User: What surface does this minibinder cover on its target, a DUF1579 domain-containing protein from Sphingobacterium?

Target: MDQIAKQHLNHFIGTWDTDGIILETNNAPEVKIKGTDTYCWILDNSFLLHQANVMIGTSNSLTHEIIGYDVVRQHYSMQYYNNQGQSGFMNAILDNHLWTFTGTNLKFNGGFSKENNEFSGIWKQLTDHNIWSDFIHIKLTKR

Starting binder: PPRRGNSAGFSAQIRYMIRLLELLERILREFRRDRDGDDDDRDDDDREFEEFIEEMMRALRVYLAQMLNAQQ

Folding the sequences together gives this model.
């Protein structure tokens, strides 16, 4: 793994208390997100394992995500599986302290606080009207 | 290369859910507009229908959020 990429991923290491919201709309109430996110190195420090255990409203979400770096394409890769039978893949780019996770019709922008003890950001969704709307605000606080 | 595995299936699932949410928003908007200036003798079924659609939208937004929380 690229040493710079490893340094950047190392900021995630640890256990985090997670607080977030699915934003209310005219048609749907706000939904609270609360739980724990844990990151650790696996496979001889070749990949980062992310484990999420959060409540989204009344639904328990358990996720395993493997994060690596693609040297050829110069981006981070993220592959996940969860307890709803879902799986997915997304790419991430770090540019000047800003993490951007990009999926089809979804994007995340966020970053670490100055002391690296908080990580926060916003998921936005692209509607059929080609408008990016805030969807989720999320904040991780290092335990 | 073309979708071969999780990436294309994930994208299609997200597109379908966003389209479904927009359809439900339209249904609710049309239902509420039809009630604008309507009589108050519409029964409990009309209120239950509106609440049902709102709960479906909430559930779909939670389902979408579950797909995204993996990506923290």
């Amino acid at each position: 793994m690229d040493q710079i990429a490893k340094q950047h991923l190392n900021h995630f290491i640890g256990t985090w208390d997670t607080d977030g919201i699915i934003l209310e709309t005219n048609n749907a109430p706000e939904v609270k997100i609360k739980g724990t996110d844990t990151y650790c190195w696996i496979l001889d420090n070749s990949f980062l394992l992310h484990q999420a255990n959060v409540m989204i409203g009344t639904s328990n979400s358990l996720t395993h995500e493997i994060i690596g770096y693609d040297v050829v394409r110069q981006h981070y890769s993220m592959q996940y599986y969860n307890n709803q039978g879902q799986s997915g893949f997304m790419n991430a780019i770090l540019d000047n302290h800003l993490w951007t996770f990009t999926g089809t019709n979804l994007k995340f922008n966020g970053g670490f606080s100055k002391e690296n003890n908080e990580f926060s950001g916003i998921w936005k969704q692209l509607t059929d009207h080609n408008i990016w709307s805030d969807f989720i605000h999320i904040k991780l606080t290092k335990r | 290369p073309p979708r071969r595995g999780n990436s294309a299936g994930f994208s299609a699932q997200i597109r379908y859910m966003i389209r479904l949410l927009e359809l439900l928003e339209r249904i609710l908007r049309e239902f509420r507009r039809d009630r604008d200036g309507d009589d108050d003798d519409r029964d409990d079924d009309d209120r239950e229908f509106e609440e049902f659609i709102e709960e479906m939208m909430r559930a779909l937004r939670v389902y979408l959020a579950q797909m995204l929380n993996a990506q923290q």

Expert: Its two helices lie against strands bearing hydrophobic target residues such as Y80, L106, W123 and F135, and reach polar loops around the target's N27 and D128. All structures and outcomes here are computed predictions, plausible but untested by experiment.

User: What does Q66I/L68A do to the binder?

Expert: It is expected to make little difference. Position 66 moves from target I56 to S61, while alanine gives up most of leucine's packing against target L106, W123 and F135. New contacts from the first helix may compensate. The starting design remains the current lead.

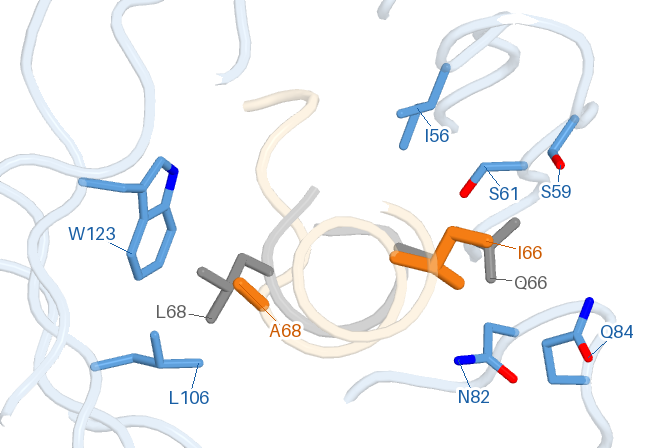
Q66I/L68A is shown near target I56, S61, L106 and W123, with old side chains gray, new ones orange and target residues blue. In every panel, a dashed line is a polar contact in that particular model; a bond that most other predictions lack is treated as absent in the text.

User: And S11T/A70N?

Expert: This pair is expected to hurt badly. S11 hydrogen-bonds to target T104, and A70 rests against target T63 and Y80. Larger side chains may crowd these sites, but the variant cannot be placed reliably, so the cause is uncertain.

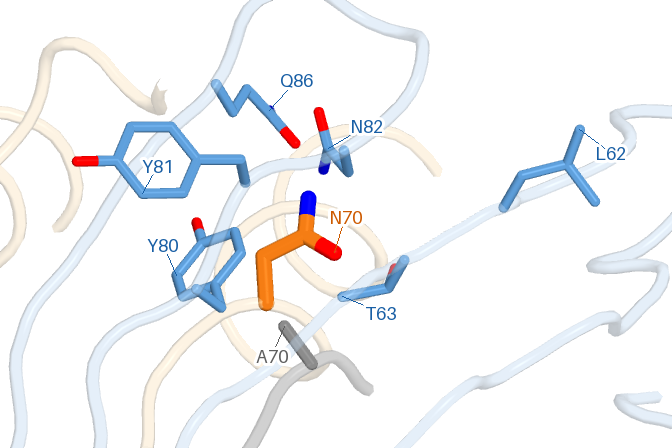
A70N is laid onto the earlier pose beside target T63 and Y80.

User: What about N6D/F10L?

Expert: No real change is expected. Position 6 only grazes the target either way. Leucine keeps phenylalanine's packing against target Y80 and M90, suggesting that the ring is dispensable.

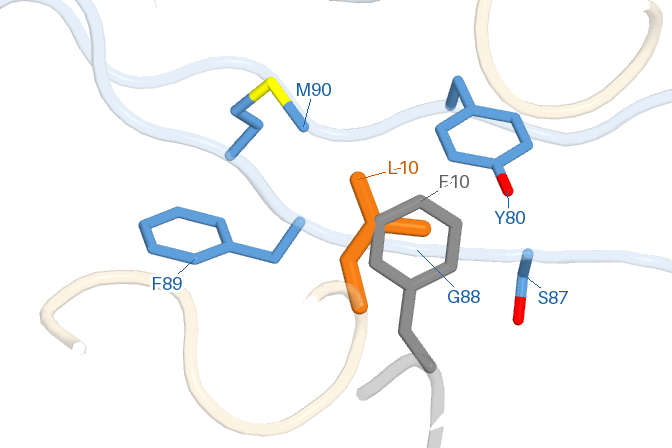
F10L appears with target Y80, G88 and M90.

User: How does E54R fare?

Expert: It is expected to help, and joins the current lead. Glutamate hardly reaches target N27, whereas arginine lies against it and hydrogen-bonds to the target's N26 backbone. A longer side chain that donates hydrogen bonds seems to suit this loop.

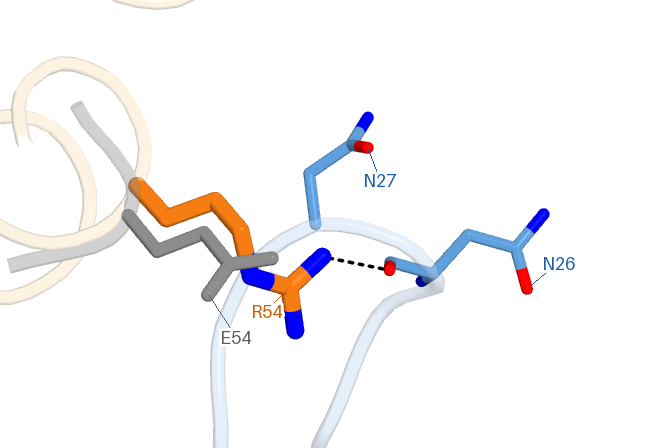
E54R is drawn beside target N26 and N27.

User: What happens with E22S/L68A/Q71S?

Expert: Together they are expected to help, and all are carried forward. S22 trades a backbone hydrogen bond with target D128 for packing, and may ease repulsion by removing a negative charge. A68 still touches target L106 and W123. S71 loses target Y80 and F101 but hydrogen-bonds to target E65. Binder F10 also shifts toward target Q86 and S87. No single replacement can take the credit.

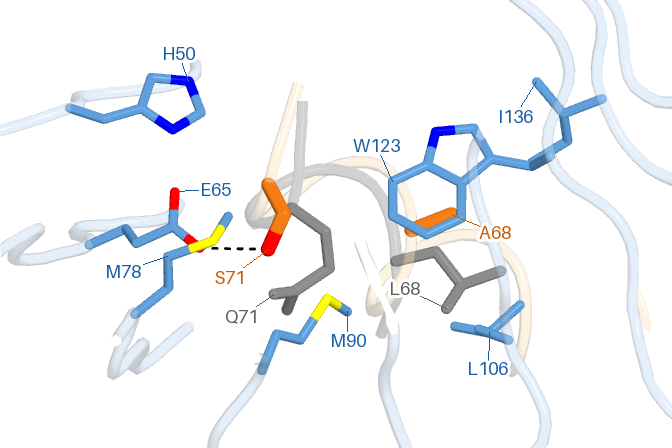
Q71S and L68A are shown among target E65, M90, L106 and W123.

User: And S22N/A68E?

Expert: That is expected to hurt. N22 largely loses contact with target D128. E68 hydrogen-bonds to target Q125 but leaves W123, and the pose shifts, breaking the bond from S11 to target T104. A charge against hydrophobic target L106 may be costly, though the trial does not isolate it.

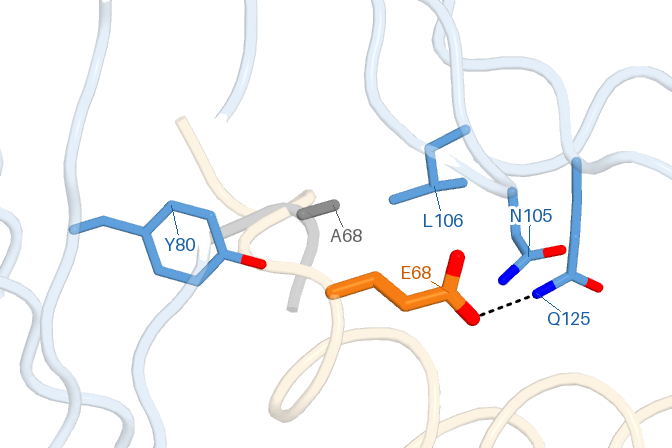
A68E appears near target L106 and Q125, with the old binder laid onto the new pose.

User: What does R61Q do?

Expert: This replacement is expected to hurt. Arginine hydrogen-bonds to the target's L23 backbone and leans on its F135. The shorter glutamine only brushes that region, probably lacking the reach for either job.

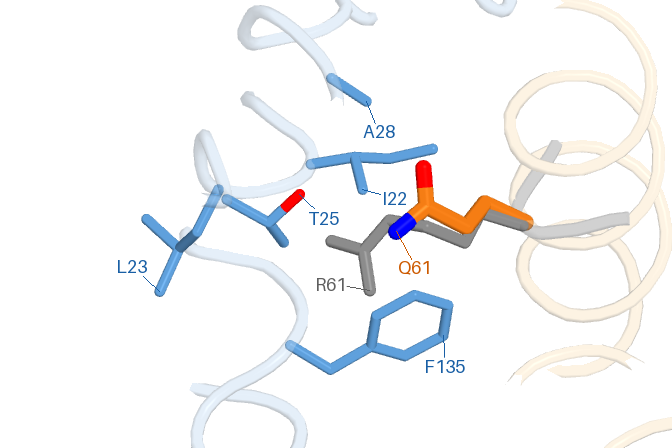
R61Q is shown with target I22, L23 and F135.

User: How about E25N?

Expert: It is expected to hurt, even though asparagine hydrogen-bonds to target N27, which glutamate scarcely meets. Elsewhere, R58 loses target P29 and A68 loses target L106, which may outweigh the new bond.

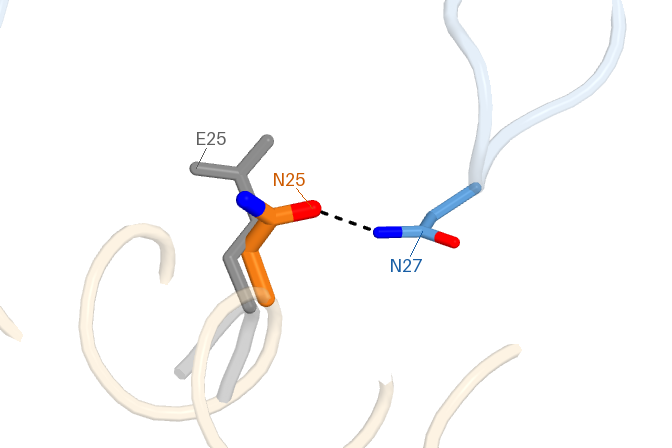
E25N is drawn next to target N27.

User: And Q72N?

Expert: The expected effect is neutral, so the current lead stands. Both versions of this terminal residue bond through their backbone to target Y39 and touch target I138. Asparagine adds a hydrogen bond to target W123 without evident benefit.

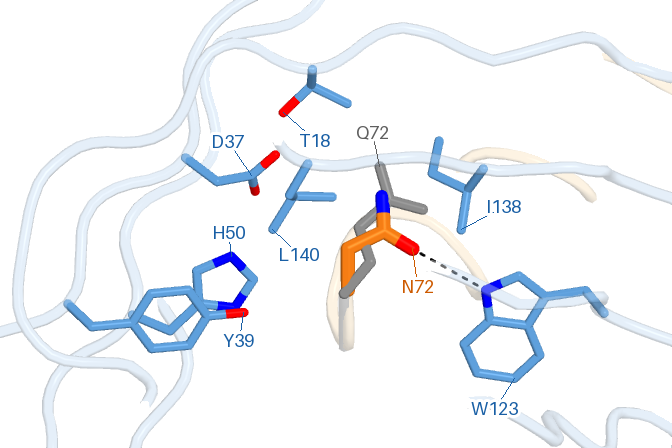
Q72N appears among target Y39, W123 and I138.

User: What comes of F10L/L64W?

Expert: It is expected to hurt a great deal. L10 keeps target Q86 but loses S87. L64 only skims target Q125 and F135, while tryptophan presses against both, plus N105 and L106. Meanwhile I18 loses target Q125, and R19 loses its salt bridge to target D128. Since F10L is tolerated in an earlier design, tryptophan's bulk is the likelier, though unproven, cause.

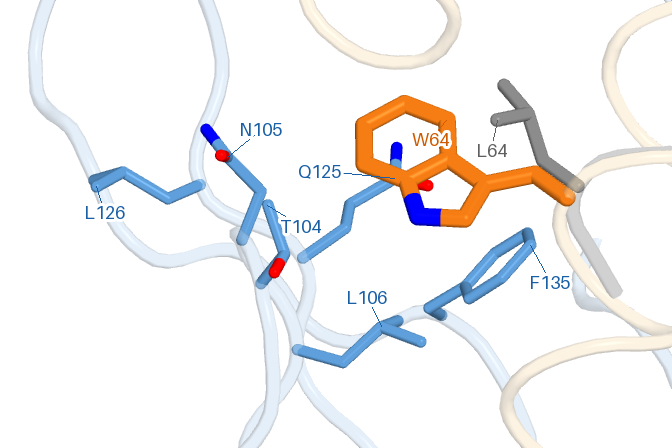
L64W is shown with target N105, L106, Q125 and F135.

User: What about M67F/Q72N?

Expert: This pair is expected to help and enters the current lead. F67 retains methionine's contact with target Q86 and adds the aromatic Y80. N72 gains hydrogen bonds to target H50 and W123. Because Q72N alone is neutral, phenylalanine probably matters, by itself or together with asparagine.

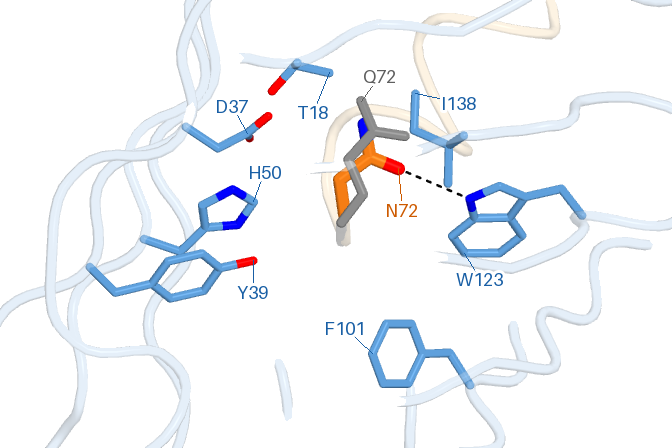
Q72N is drawn with target Y39, H50 and W123.

User: And F10Q/M57I?

Expert: These are expected to help, and both are kept. Q10 holds on to target Q86 while losing S87, and I57 touches target N27 as methionine does. Those contacts explain little. The gain may lie elsewhere, as E25 and R32 engage the target's N26–N27 loop more closely and A65 reaches target F135.

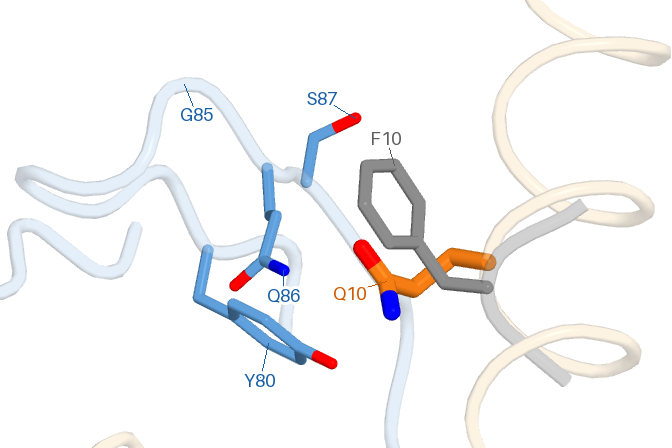
F10Q appears beside target Q86 and S87.

User: How does I18L/S71H compare?

Expert: It is expected to leave things about level. L18 loses target T127 and D128. Histidine keeps serine's bond to target E65 and adds packing against M78, Y80 and F89 there. However, F67 loses target Y80 and N72 its bond to target W123, so gains and losses may cancel.

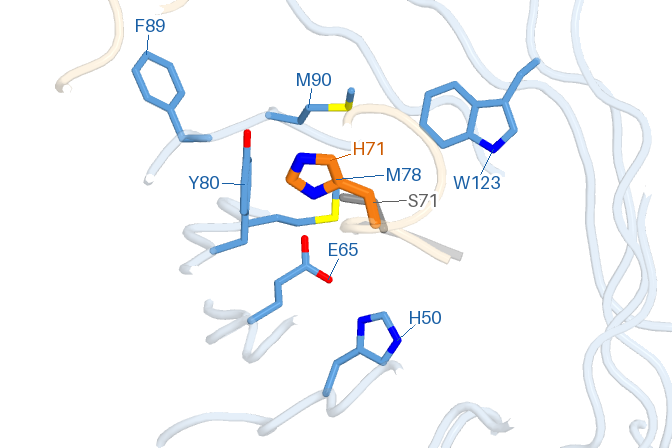
S71H is shown among target E65, M78, Y80 and W123.

User: What does I18W/A70Y do?

Expert: The combination is expected to hurt. W18 bonds to the target's T104 backbone and reaches its L106 and F135, but leaves T127 and D128. Y70 keeps alanine's packing partners yet loses the backbone bond to target H50. S11 also loses its bond to target T104. Added bulk at either site may displace useful contacts.

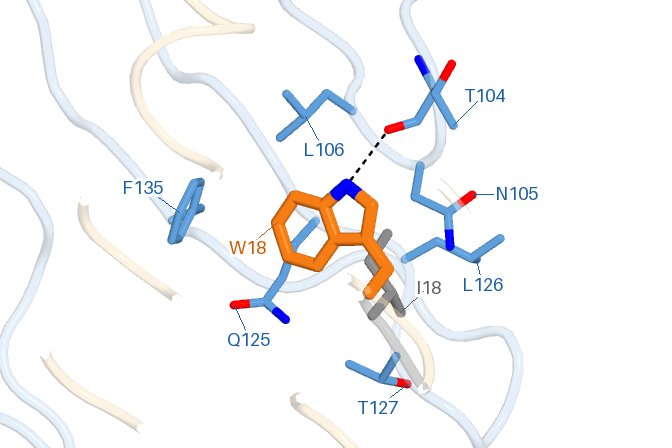
I18W is drawn near target T104, L106 and F135.

User: And I18L alone?

Expert: It is expected neither to help nor to hurt, so I18 stays. Leucine retains target N105 and Q125, suggesting that this position's contacts with target T127 and D128 are dispensable.

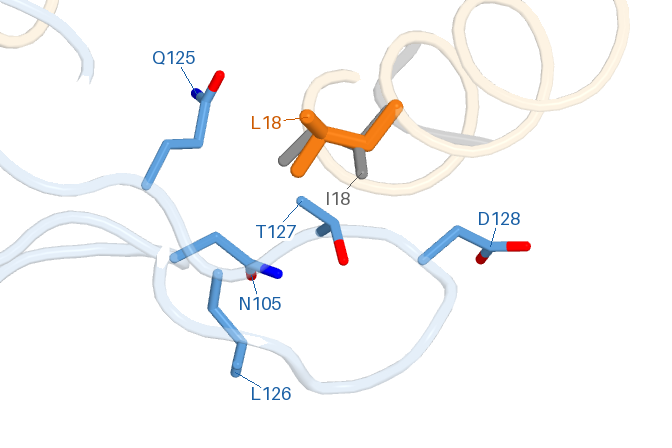
I18L appears with target N105, Q125, T127 and D128.

User: What about N6M/L28T/Y63L?

Expert: This set is expected to hurt. M6 gains packing against target F89, and T28 stays against target N27. L63 lacks tyrosine's hydroxyl and loses the hydrogen bond to target Q86, while Q66 loses its bond to target N82. These polar losses may be responsible, but the replacements are not tested separately.

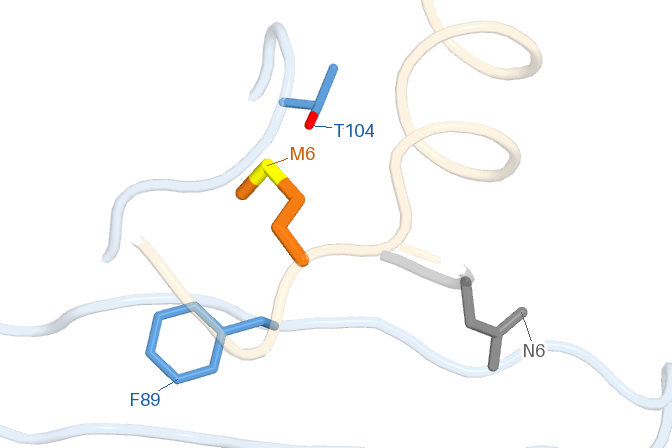
N6M is shown near target F89 and T104, with the old binder laid onto the new pose.

User: Which design is best overall?

Expert: The one carrying F10Q/E22S/E54R/M57I/M67F/L68A/Q71S/Q72N, which is predicted to be far better than the start, with a confidently modelled interface.

Its sequence: PPRRGNSAGQSAQIRYMIRLLSLLERILREFRRDRDGDDDDRDDDDREFEEFIREMIRALRVYLAQFANASN

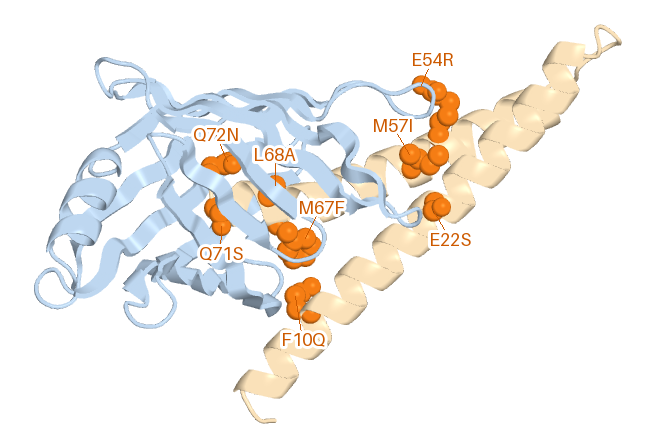
The whole complex shows the target in pale blue and the binder in pale orange, with side chains that differ from the start as orange spheres.

User: What does this target want from a binder?

Expert: The predictions favor a second helix that carries most of the interface, with long hydrogen-bond donors, R54 and R61, reaching the target's loop backbone. Against the strands, they favor aromatic F67 beside compact A68, A70 and S71, although histidine at 71 is tolerated. They also favor keeping the hydrogen bonds of binder S11, Y63 and Q66 and the backbone bond of residue 72. On the first helix, an aliphatic residue suits position 18, and small, neutral serine appears to suit 22.

The predictions argue against shortening R61 or placing asparagine at 25. Less certainly, because the evidence comes from combined replacements, they disfavor a negative charge at 68 and more bulk at 18, 64 or 70. A new contact seems worthwhile only when it outweighs those it displaces.